# Substitutions in a minibinder against a putative thioesterase domain

The binder covers a largely helical surface of a putative thioesterase domain-containing protein, where arginines lie among nonpolar and small residues. Nothing here is measured in a laboratory: the structures are computed, and each effect is judged from the predicted interface.

Target: MSTTERHTLARKLVNFMRDEIPLAQTMDLNLHECDEEHLALVAPLSPNINDKGCAFGGSLVSVMTLNGWSLVELELRMRGLECDVFVGESTVRYLEPVWSDFVSEARLADGADWRTFFSTLATRGRARIEVSCRVPGTSEKPAATLEGRFVAKRRSPDAV

Starting binder: NKEEIIKKRRKQLEEILEKGLDFEDKLSIKQQYEFWKIFFAALDLVNEYDEKGDDDDDDEDVKKFLEDFDGYIEQLKAIFKEMLEDQEEKEKQ

The two are predicted to dock like this:
Amino acid sequence: MSTTERHTLARKLVNFMRDEIPLAQTMDLNLHECDEEHLALVAPLSPNINDKGCAFGGSLVSVMTLNGWSLVELELRMRGLECDVFVGESTVRYLEPVWSDFVSEARLADGADWRTFFSTLATRGRARIEVSCRVPGTSEKPAATLEGRFVAKRRSPDAV
Amino acid sequence: NKEEIIKKRRKQLEEILEKGLDFEDKLSIKQQYEFWKIFFAALDLVNEYDEKGDDDDDDEDVKKFLEDFDGYIEQLKAIFKEMLEDQEEKEKQ
Repeated sequence: MSTTERHTLARKLVNFMRDEIPLAQTMDLNLHECDEEHLALVAPLSPNINDKGCAFGGSLVSVMTLNGWSLVELELRMRGLECDVFVGESTVRYLEPVWSDFVSEARLADGADWRTFFSTLATRGRARIEVSCRVPGTSEKPAATLEGRFVAKRRSPDAV
Repeated sequence: NKEEIIKKRRKQLEEILEKGLDFEDKLSIKQQYEFWKIFFAALDLVNEYDEKGDDDDDDEDVKKFLEDFDGYIEQLKAIFKEMLEDQEEKEKQ
């Protein structure tokens, strides 16, 4: 797949989120980086600040959730597939305070693969995929993590 | 007889799906997009035909279904052929 075409779709997807999800606009969510293995979103600290001057935990989980959602949505849009994507469940860990603008990086969780996801989507009309998101910290360890299960359901084609 | 027609076409789609998944990292973005669009058009065609009652189908309806389905299969196979030709050109560099 062309990296340029994937990046263009990722930028359009971020614009779509900002237009359709008021919280994404308020958080000032933007595209940071996109390649074949990961998708990263960035948010400034200022609109996401808590009462102590660091990143609000609610913003951290919201950005990570949208990041994981976006990874799945991007792969679907690359293939022209019209699906509804939902988060099914997630586990969030807060490991250190975030005192700056922050990035969330989404990748497939260990043991997950797109082949199984698309095979299941094609044969059953819906599929699950596990995604790992992280916010880098001041060390090699992350400041926050999210492990999420996302579900894609194929929309029935309709004539209107 | 209708059940046998449908079963055979679902098996053809299953075989095409396996090849599409095996080749996916070698398909261009355009080829991936077209593969999935045509694959689901063919699957939807089979599902719609399966949902019709037997009494509503005449010989022309069955003929049209088979012609449309075979057309999708030919398009899907053409995508794989194009991909293989692209790989051969790269290997000659």

The surface comprises the target's N-terminus, the stretches Arg77–Leu81 and Arg115–Thr123, and Arg154 on a strand. The 93-residue binder meets it with the first two of its three helices. Each mutant is made from, and compared with, the best design so far.

1. The binder mutant Leu17→Tyr/Ile29→Glu/Phe39→Tyr/Phe40→Tyr is far less likely to bind, by the model. Originally, positions 17, 39 and 40 all rest against the target's Ala122, and Ile29 lies against its Met1, Ser2 and Met78. Added hydroxyls and a charge may suit these largely nonpolar contacts poorly, but the mutant has no reliable placement and no single cause can be assigned.

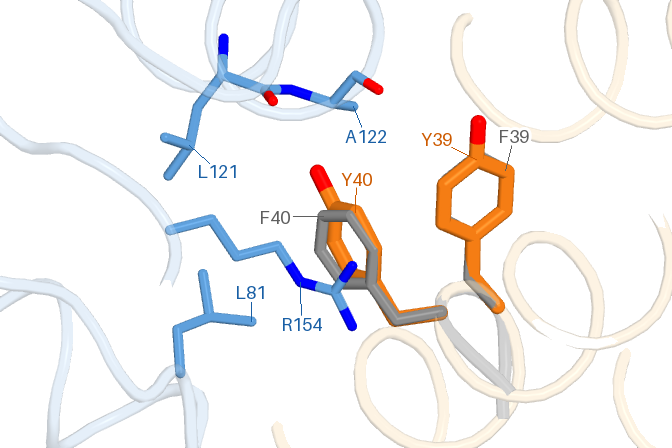
Phe40→Tyr and Phe39→Tyr, overlaid on the earlier pose, with old side chains gray, new ones orange and target Leu81, Leu121, Ala122 and Arg154 blue. Each close-up shows one of several predicted models, with close polar atoms joined by dashes; the text counts only contacts that most of the models share.

2. Lys92→Ala leaves predicted binding essentially unchanged. At this end of the binder's third helix, neither side chain keeps contact with the target.

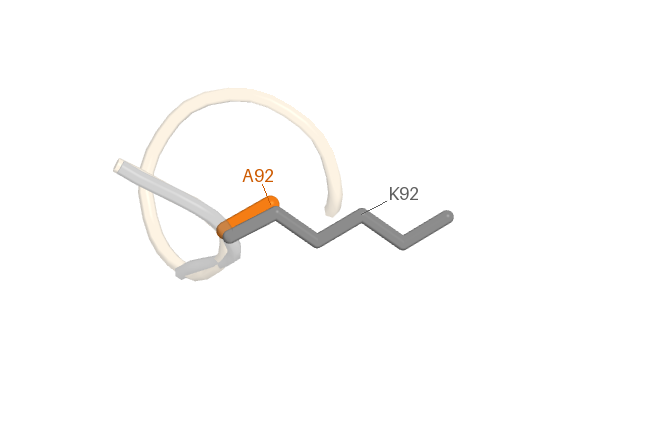
Lys92→Ala, with no target residue near enough to draw.

3. Tyr33→Gln/Phe40→Val, both in the second helix, is predicted to improve binding. Gln33 keeps the tyrosine's contacts with target Arg79 and Gly80 and adds a hydrogen bond to the backbone of target Arg77. The smaller Val40 still meets the target's Arg154 but gives up its Leu81 and Ala122. The new hydrogen bond is a plausible source of the gain, although neither substitution is tested alone. Both are carried forward.

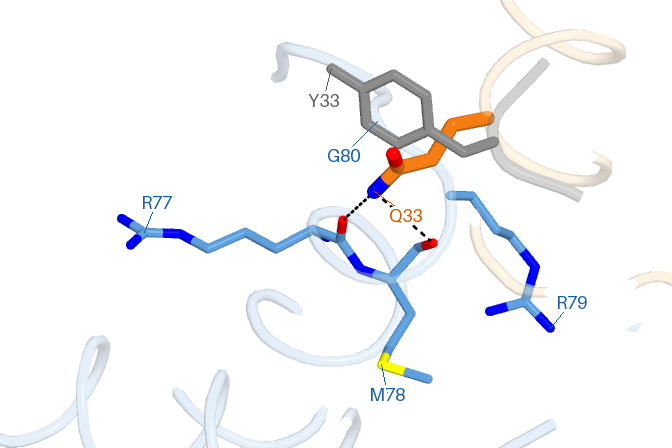
Tyr33→Gln beside target Arg77, Met78, Arg79 and Gly80.

4. Lys92→Ala, repeated on the new background, again makes no appreciable difference to the modelled interaction. The position remains outside the interface, and the lysine stays.

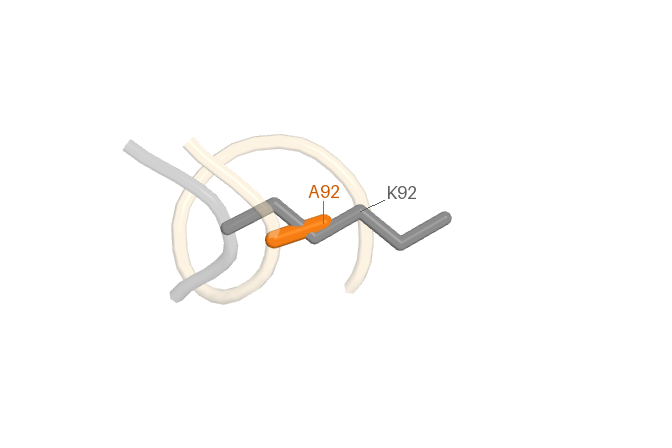
Lys92→Ala, with no target residue within drawing range.

5. With Asp25→Ser/Leu27→Val/Ile29→Glu/Phe39→Leu, the modelled interface holds about level. Positions 25 and 27 lose marginal contacts with target Met1, and position 39 loses target Ala122. Glu29 leaves the target's Met78 and puts a negative charge beside its Glu5. Gains elsewhere may offset these changes: binder Leu43 reaches Ala122, and binder Glu18 forms a backbone hydrogen bond with target Arg115. The mutant is not adopted.

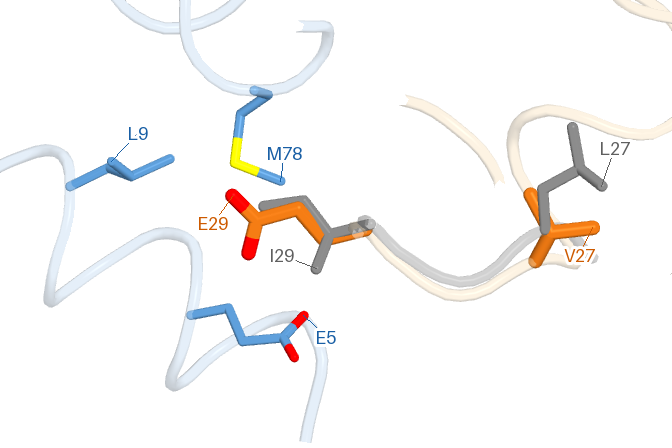
Ile29→Glu and Leu27→Val, with target Glu5, Leu9 and Met78.

6. Gln33→Val is predicted to impair binding. Valine retains the contacts with target Arg79 and Gly80, but its hydrocarbon side chain cannot hydrogen-bond to the target's Arg77 backbone. This suggests that the glutamine amide contributes something that packing alone does not supply.

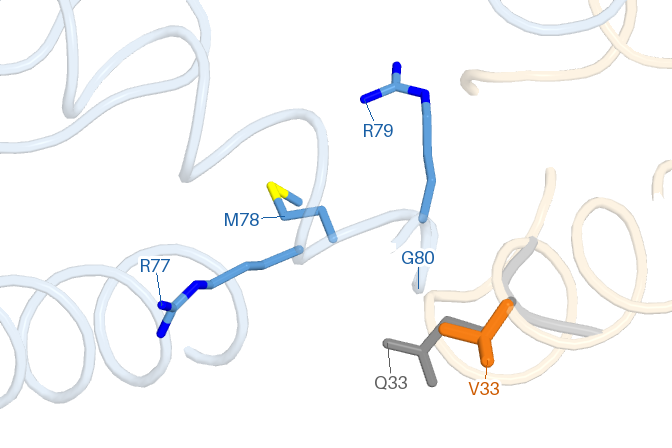
Gln33→Val next to the target stretch from Arg77 to Gly80.

7. The modelled interaction gets stronger with Ile29→Leu/Gln32→Lys/Glu48→Lys/Ile79→Val. At the start of the second helix, Ile29 touches target Glu5 and Met78, whereas Leu29 also reaches Met1 and Leu9. Its different branching appears to fit this mostly hydrophobic patch more fully. Position 32 moves from the target's Met1 to its Arg79, where lysine's long aliphatic stem can make contact despite the like charges. Binder Glu24 also settles against Arg79, while binder positions 48 and 79 stay clear of the target. The contributions cannot be separated, and all four substitutions are kept.

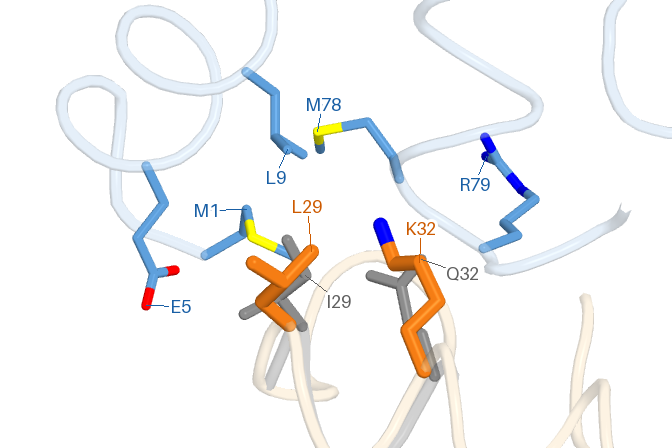
Ile29→Leu and Gln32→Lys among target Met1, Glu5, Leu9, Met78 and Arg79.

8. Glu18→Ile/Gln33→Met/Asp44→Glu/Lys48→Tyr is predicted to diminish binding. Ile18, in the first helix, only grazes target Arg115, with which the glutamate forms a salt bridge. Met33 lies against target Met78 and Arg79 but lacks the hydrogen bond to Arg77. Glu44 preserves the salt bridge to target Arg154, and Tyr48 remains out of contact, so the polar losses at 18 and 33 are the likelier causes.

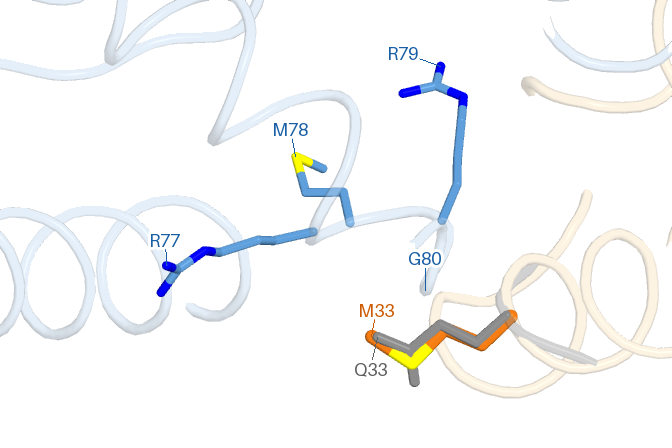
Gln33→Met with target Arg77, Met78, Arg79 and Gly80.

9. The modelled interface deteriorates sharply with Glu24→Leu/Leu29→His. Leu24 still touches target Arg79 but cannot form a salt bridge with it, and the more polar His29 loses the whole target patch of Met1, Glu5, Leu9 and Met78. The binder shifts, and its Gln33 releases the target's Arg77. New hydrogen bonds from binder Lys32 and Trp36 to the target backbone apparently do not compensate. Either substitution could drive the loss.

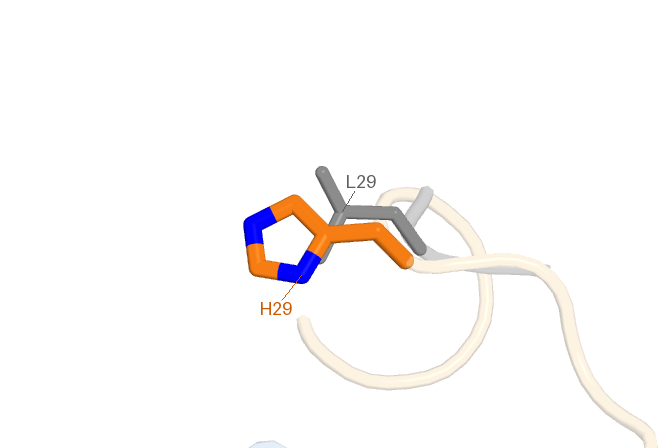
Leu29→His, with the old binder overlaid on the new pose and no target residue near enough to draw.

10. Leu17→Ala/Glu18→Asp/Leu27→His/Leu43→Val is predicted to impair binding severely. Ala17 loses the leucine's light contacts with target Ser119 and Thr123. The shorter Asp18 makes a backbone hydrogen bond with target Arg115 in place of the salt bridge, suggesting that reach matters as well as charge. Positions 27 and 43 remain peripheral, while binder Trp36 loses target Phe118. Shortening the neighbours 17 and 18 may loosen the first helix, though neither change is isolated.

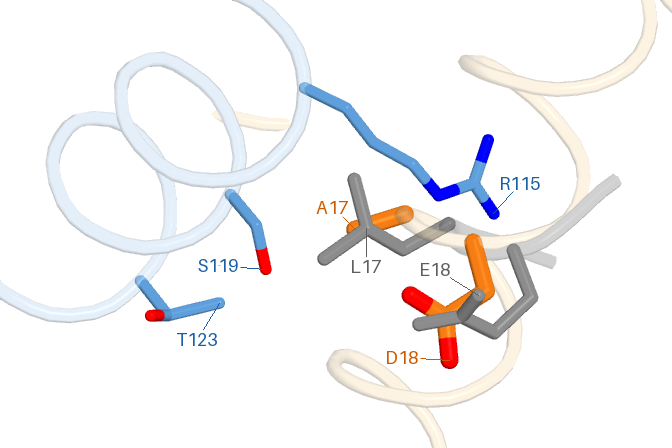
Glu18→Asp and Leu17→Ala facing target Arg115, Ser119 and Thr123.

11. Lys11→Ala has little effect on predicted binding and is not retained. The position belongs to the first helix but engages the target with neither side chain.

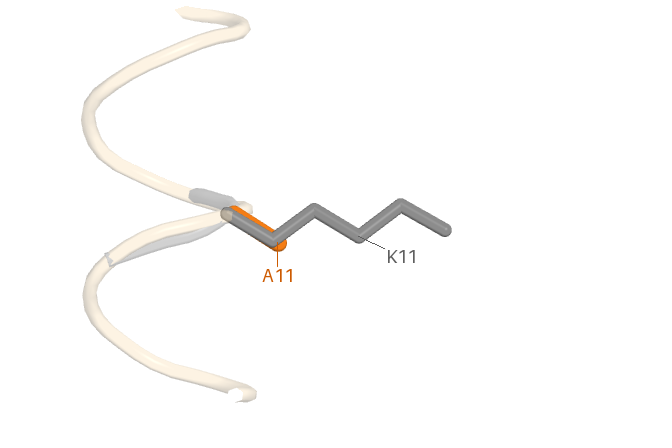
Lys11→Ala, with no target residue close enough to show.

12. Asn1→Ser/Glu67→Ser/Glu88→Ala/Glu91→Ala is about as likely to bind as the best design so far, by the model, and is set aside. These positions, at the binder's N-terminus and in its third helix, make no lasting target contact before or after.

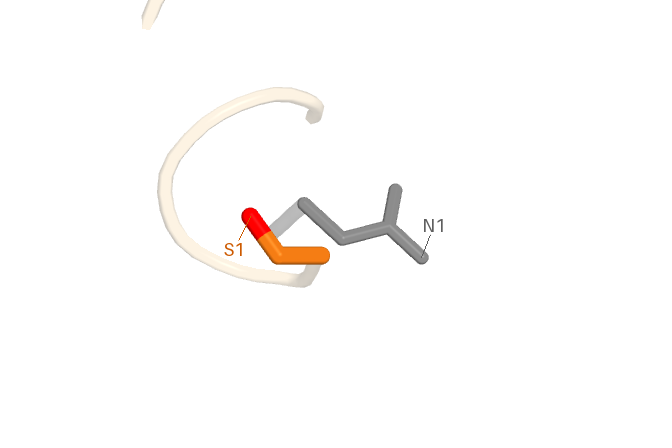
Asn1→Ser, with no target residue in range.

13. With Gln33→Phe, the modelled interaction gets weaker. The ring lies against target Arg79 and Gly80, and binder Lys37 also reaches Gly80, but the hydrogen bond to target Arg77 disappears. Valine, methionine and phenylalanine differ in size yet all lack this bond, which points to polarity as the requirement here.

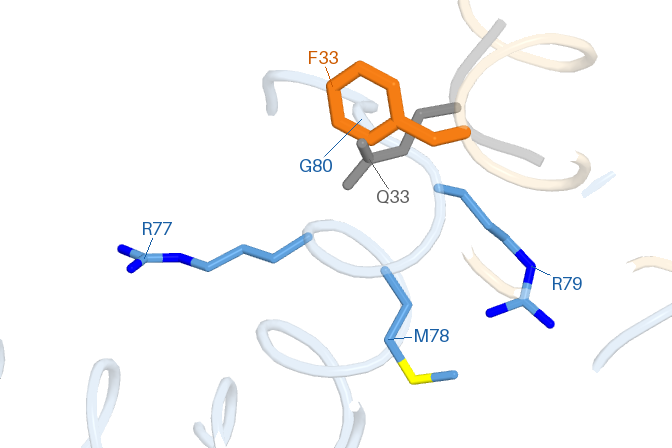
Gln33→Phe alongside target Arg77 through Gly80.

14. Leu17→Phe is predicted to diminish binding greatly. The leucine only brushes target Ser119 and Thr123, whereas the ring presses against Phe118 and Ser119. Meanwhile, binder Trp36 and Phe39 both lose target Ala122, so the extra bulk probably hinders the seating of the second helix. The losses in mutants containing Tyr17 or Ala17 are consistent with a preference for intermediate size.

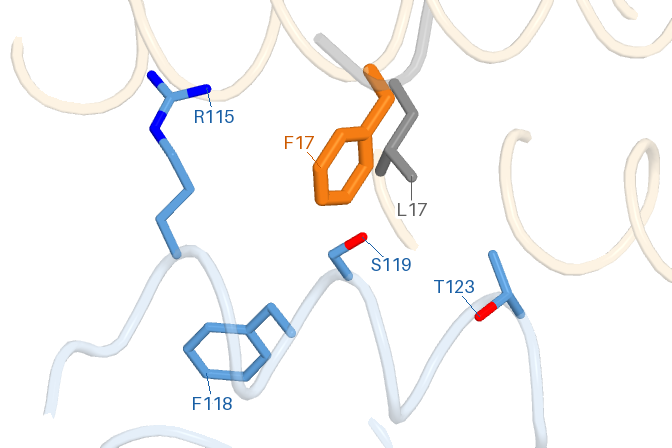
Leu17→Phe with target Arg115, Phe118, Ser119 and Thr123.

15. Leu21→Asn makes the design much less likely to bind, by the model. The leucine, one helical turn beyond position 17, rests against target Arg115 and Ser119. Asparagine keeps Arg115 and adds a backbone hydrogen bond with it, but loses Ser119, and binder Trp36 leaves target Ala122. Nonpolar bulk seems to be worth more here than the added polar contact.

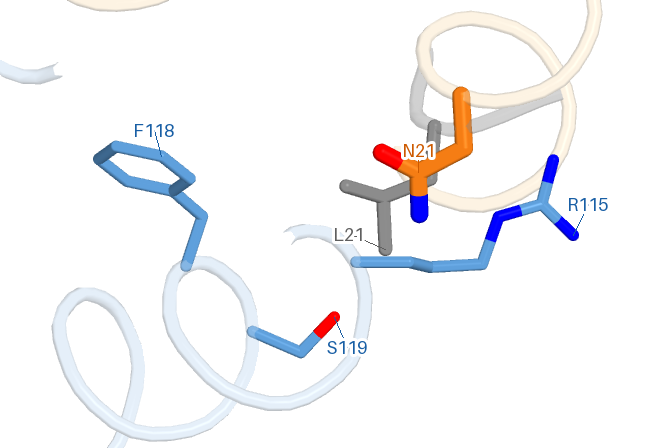
Leu21→Asn near target Arg115, Phe118 and Ser119.

16. Under Glu18→Trp/Asp22→Lys/Lys32→Tyr/Leu43→His, the modelled interface deteriorates. Trp18 lies against target Arg115 and Lys22 makes no stable contact, so both positions forfeit their salt bridges to that arginine. Binder Glu24 also loses its bridge to target Arg79. Tyr32 hydrogen-bonds to Arg79 and touches target Met1 and Met78, His43 sits closer against target Ala122 and Thr123, and the binder backbone pairs with that of Met1. The lost charge pairing probably outweighs these additions.

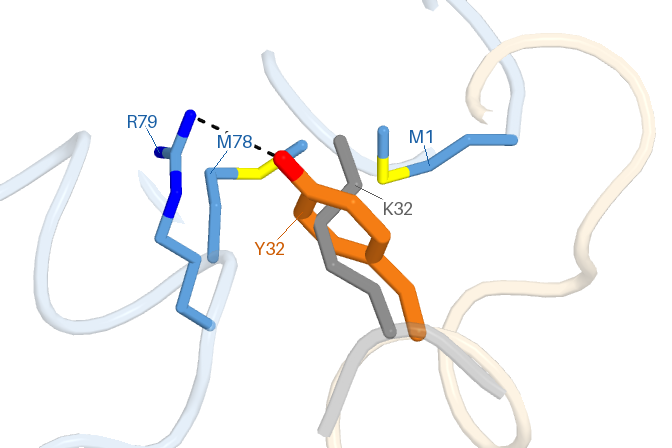
Lys32→Tyr beside target Met1, Met78 and Arg79.

17. Lys32→Gln/Asp44→Asn is predicted to impair binding. Gln32 escapes the like charge of target Arg79 but also loses contact with it, turning to target Met1. Neutral Asn44 cannot maintain the salt bridge to target Arg154, and binder Val40 loses that arginine too. A loosened hold on Arg154 is a reasonable explanation, but position 32 may share in the effect.

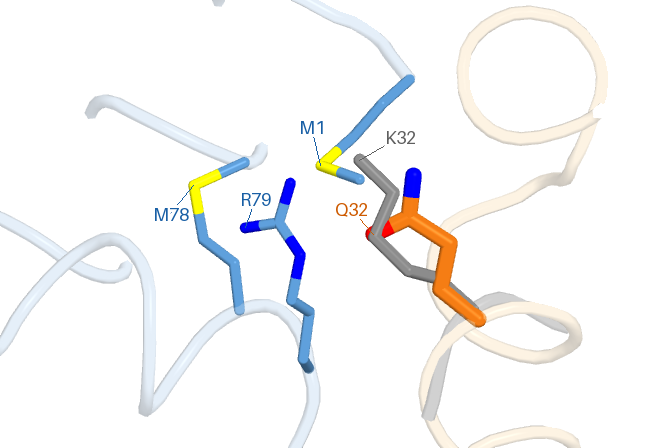
Lys32→Gln with target Met1, Met78 and Arg79.

18. Leu43→Ile is predicted to boost binding and is kept. In the second helix, leucine only skims target Ala122 and Thr123, while isoleucine sits firmly against Thr123 and binder Val40 gains Ala122. Branching nearer the backbone may place nonpolar bulk where these small target residues can meet it.

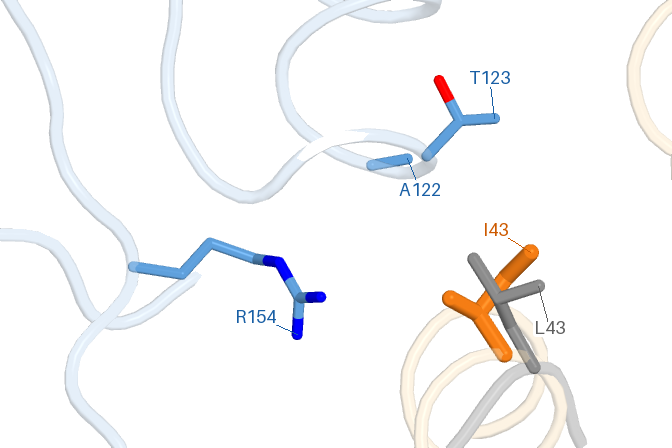
Leu43→Ile facing target Ala122, Thr123 and Arg154.

The best design overall carries Ile29→Leu/Gln32→Lys/Tyr33→Gln/Phe40→Val/Leu43→Ile/Glu48→Lys/Ile79→Val. Its interface is confidently modelled, and it is predicted to be far more likely to bind than the starting binder.

Final binder: NKEEIIKKRRKQLEEILEKGLDFEDKLSLKQKQEFWKIFVAAIDLVNKYDEKGDDDDDDEDVKKFLEDFDGYIEQLKAVFKEMLEDQEEKEKQ

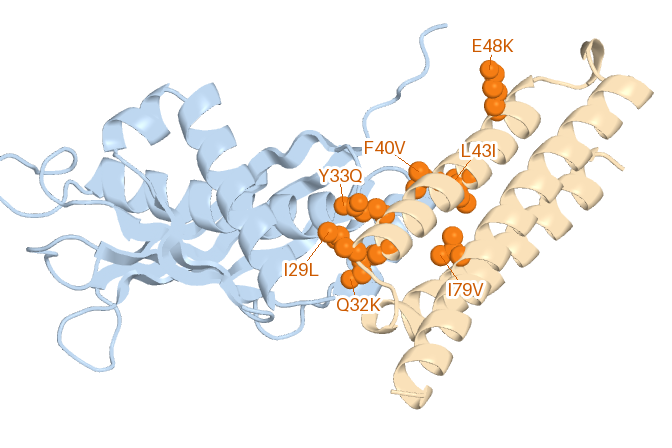
The whole final complex, with the target pale blue, the binder pale orange and side chains that differ from the start as orange spheres.

The predictions favor a binder that surrounds closely fitted nonpolar contacts with acids facing the target's arginines: Glu18 and Asp22 for Arg115, Glu24 for Arg79, and an acid at 44 for Arg154. Evidence for these acids comes from combined substitutions. Single substitutions support leucine at 17 and 21 along the target's Arg115–Ser119 stretch, isoleucine at 43 against its Thr123, and glutamine at 33 to hydrogen-bond to its Arg77 backbone.

The favored design also places Leu29 on the target patch of Met1, Leu9 and Met78, Lys32 along its Arg79, and Trp36, Phe39 and Val40 around its Ala122, although Trp36 is never varied. The predictions argue against an aromatic ring at 17, a small polar residue at 21, nonpolar side chains at 33 and removal of the interface acids. Substitutions tested at the binder's termini and in its third helix show no predicted benefit of their own.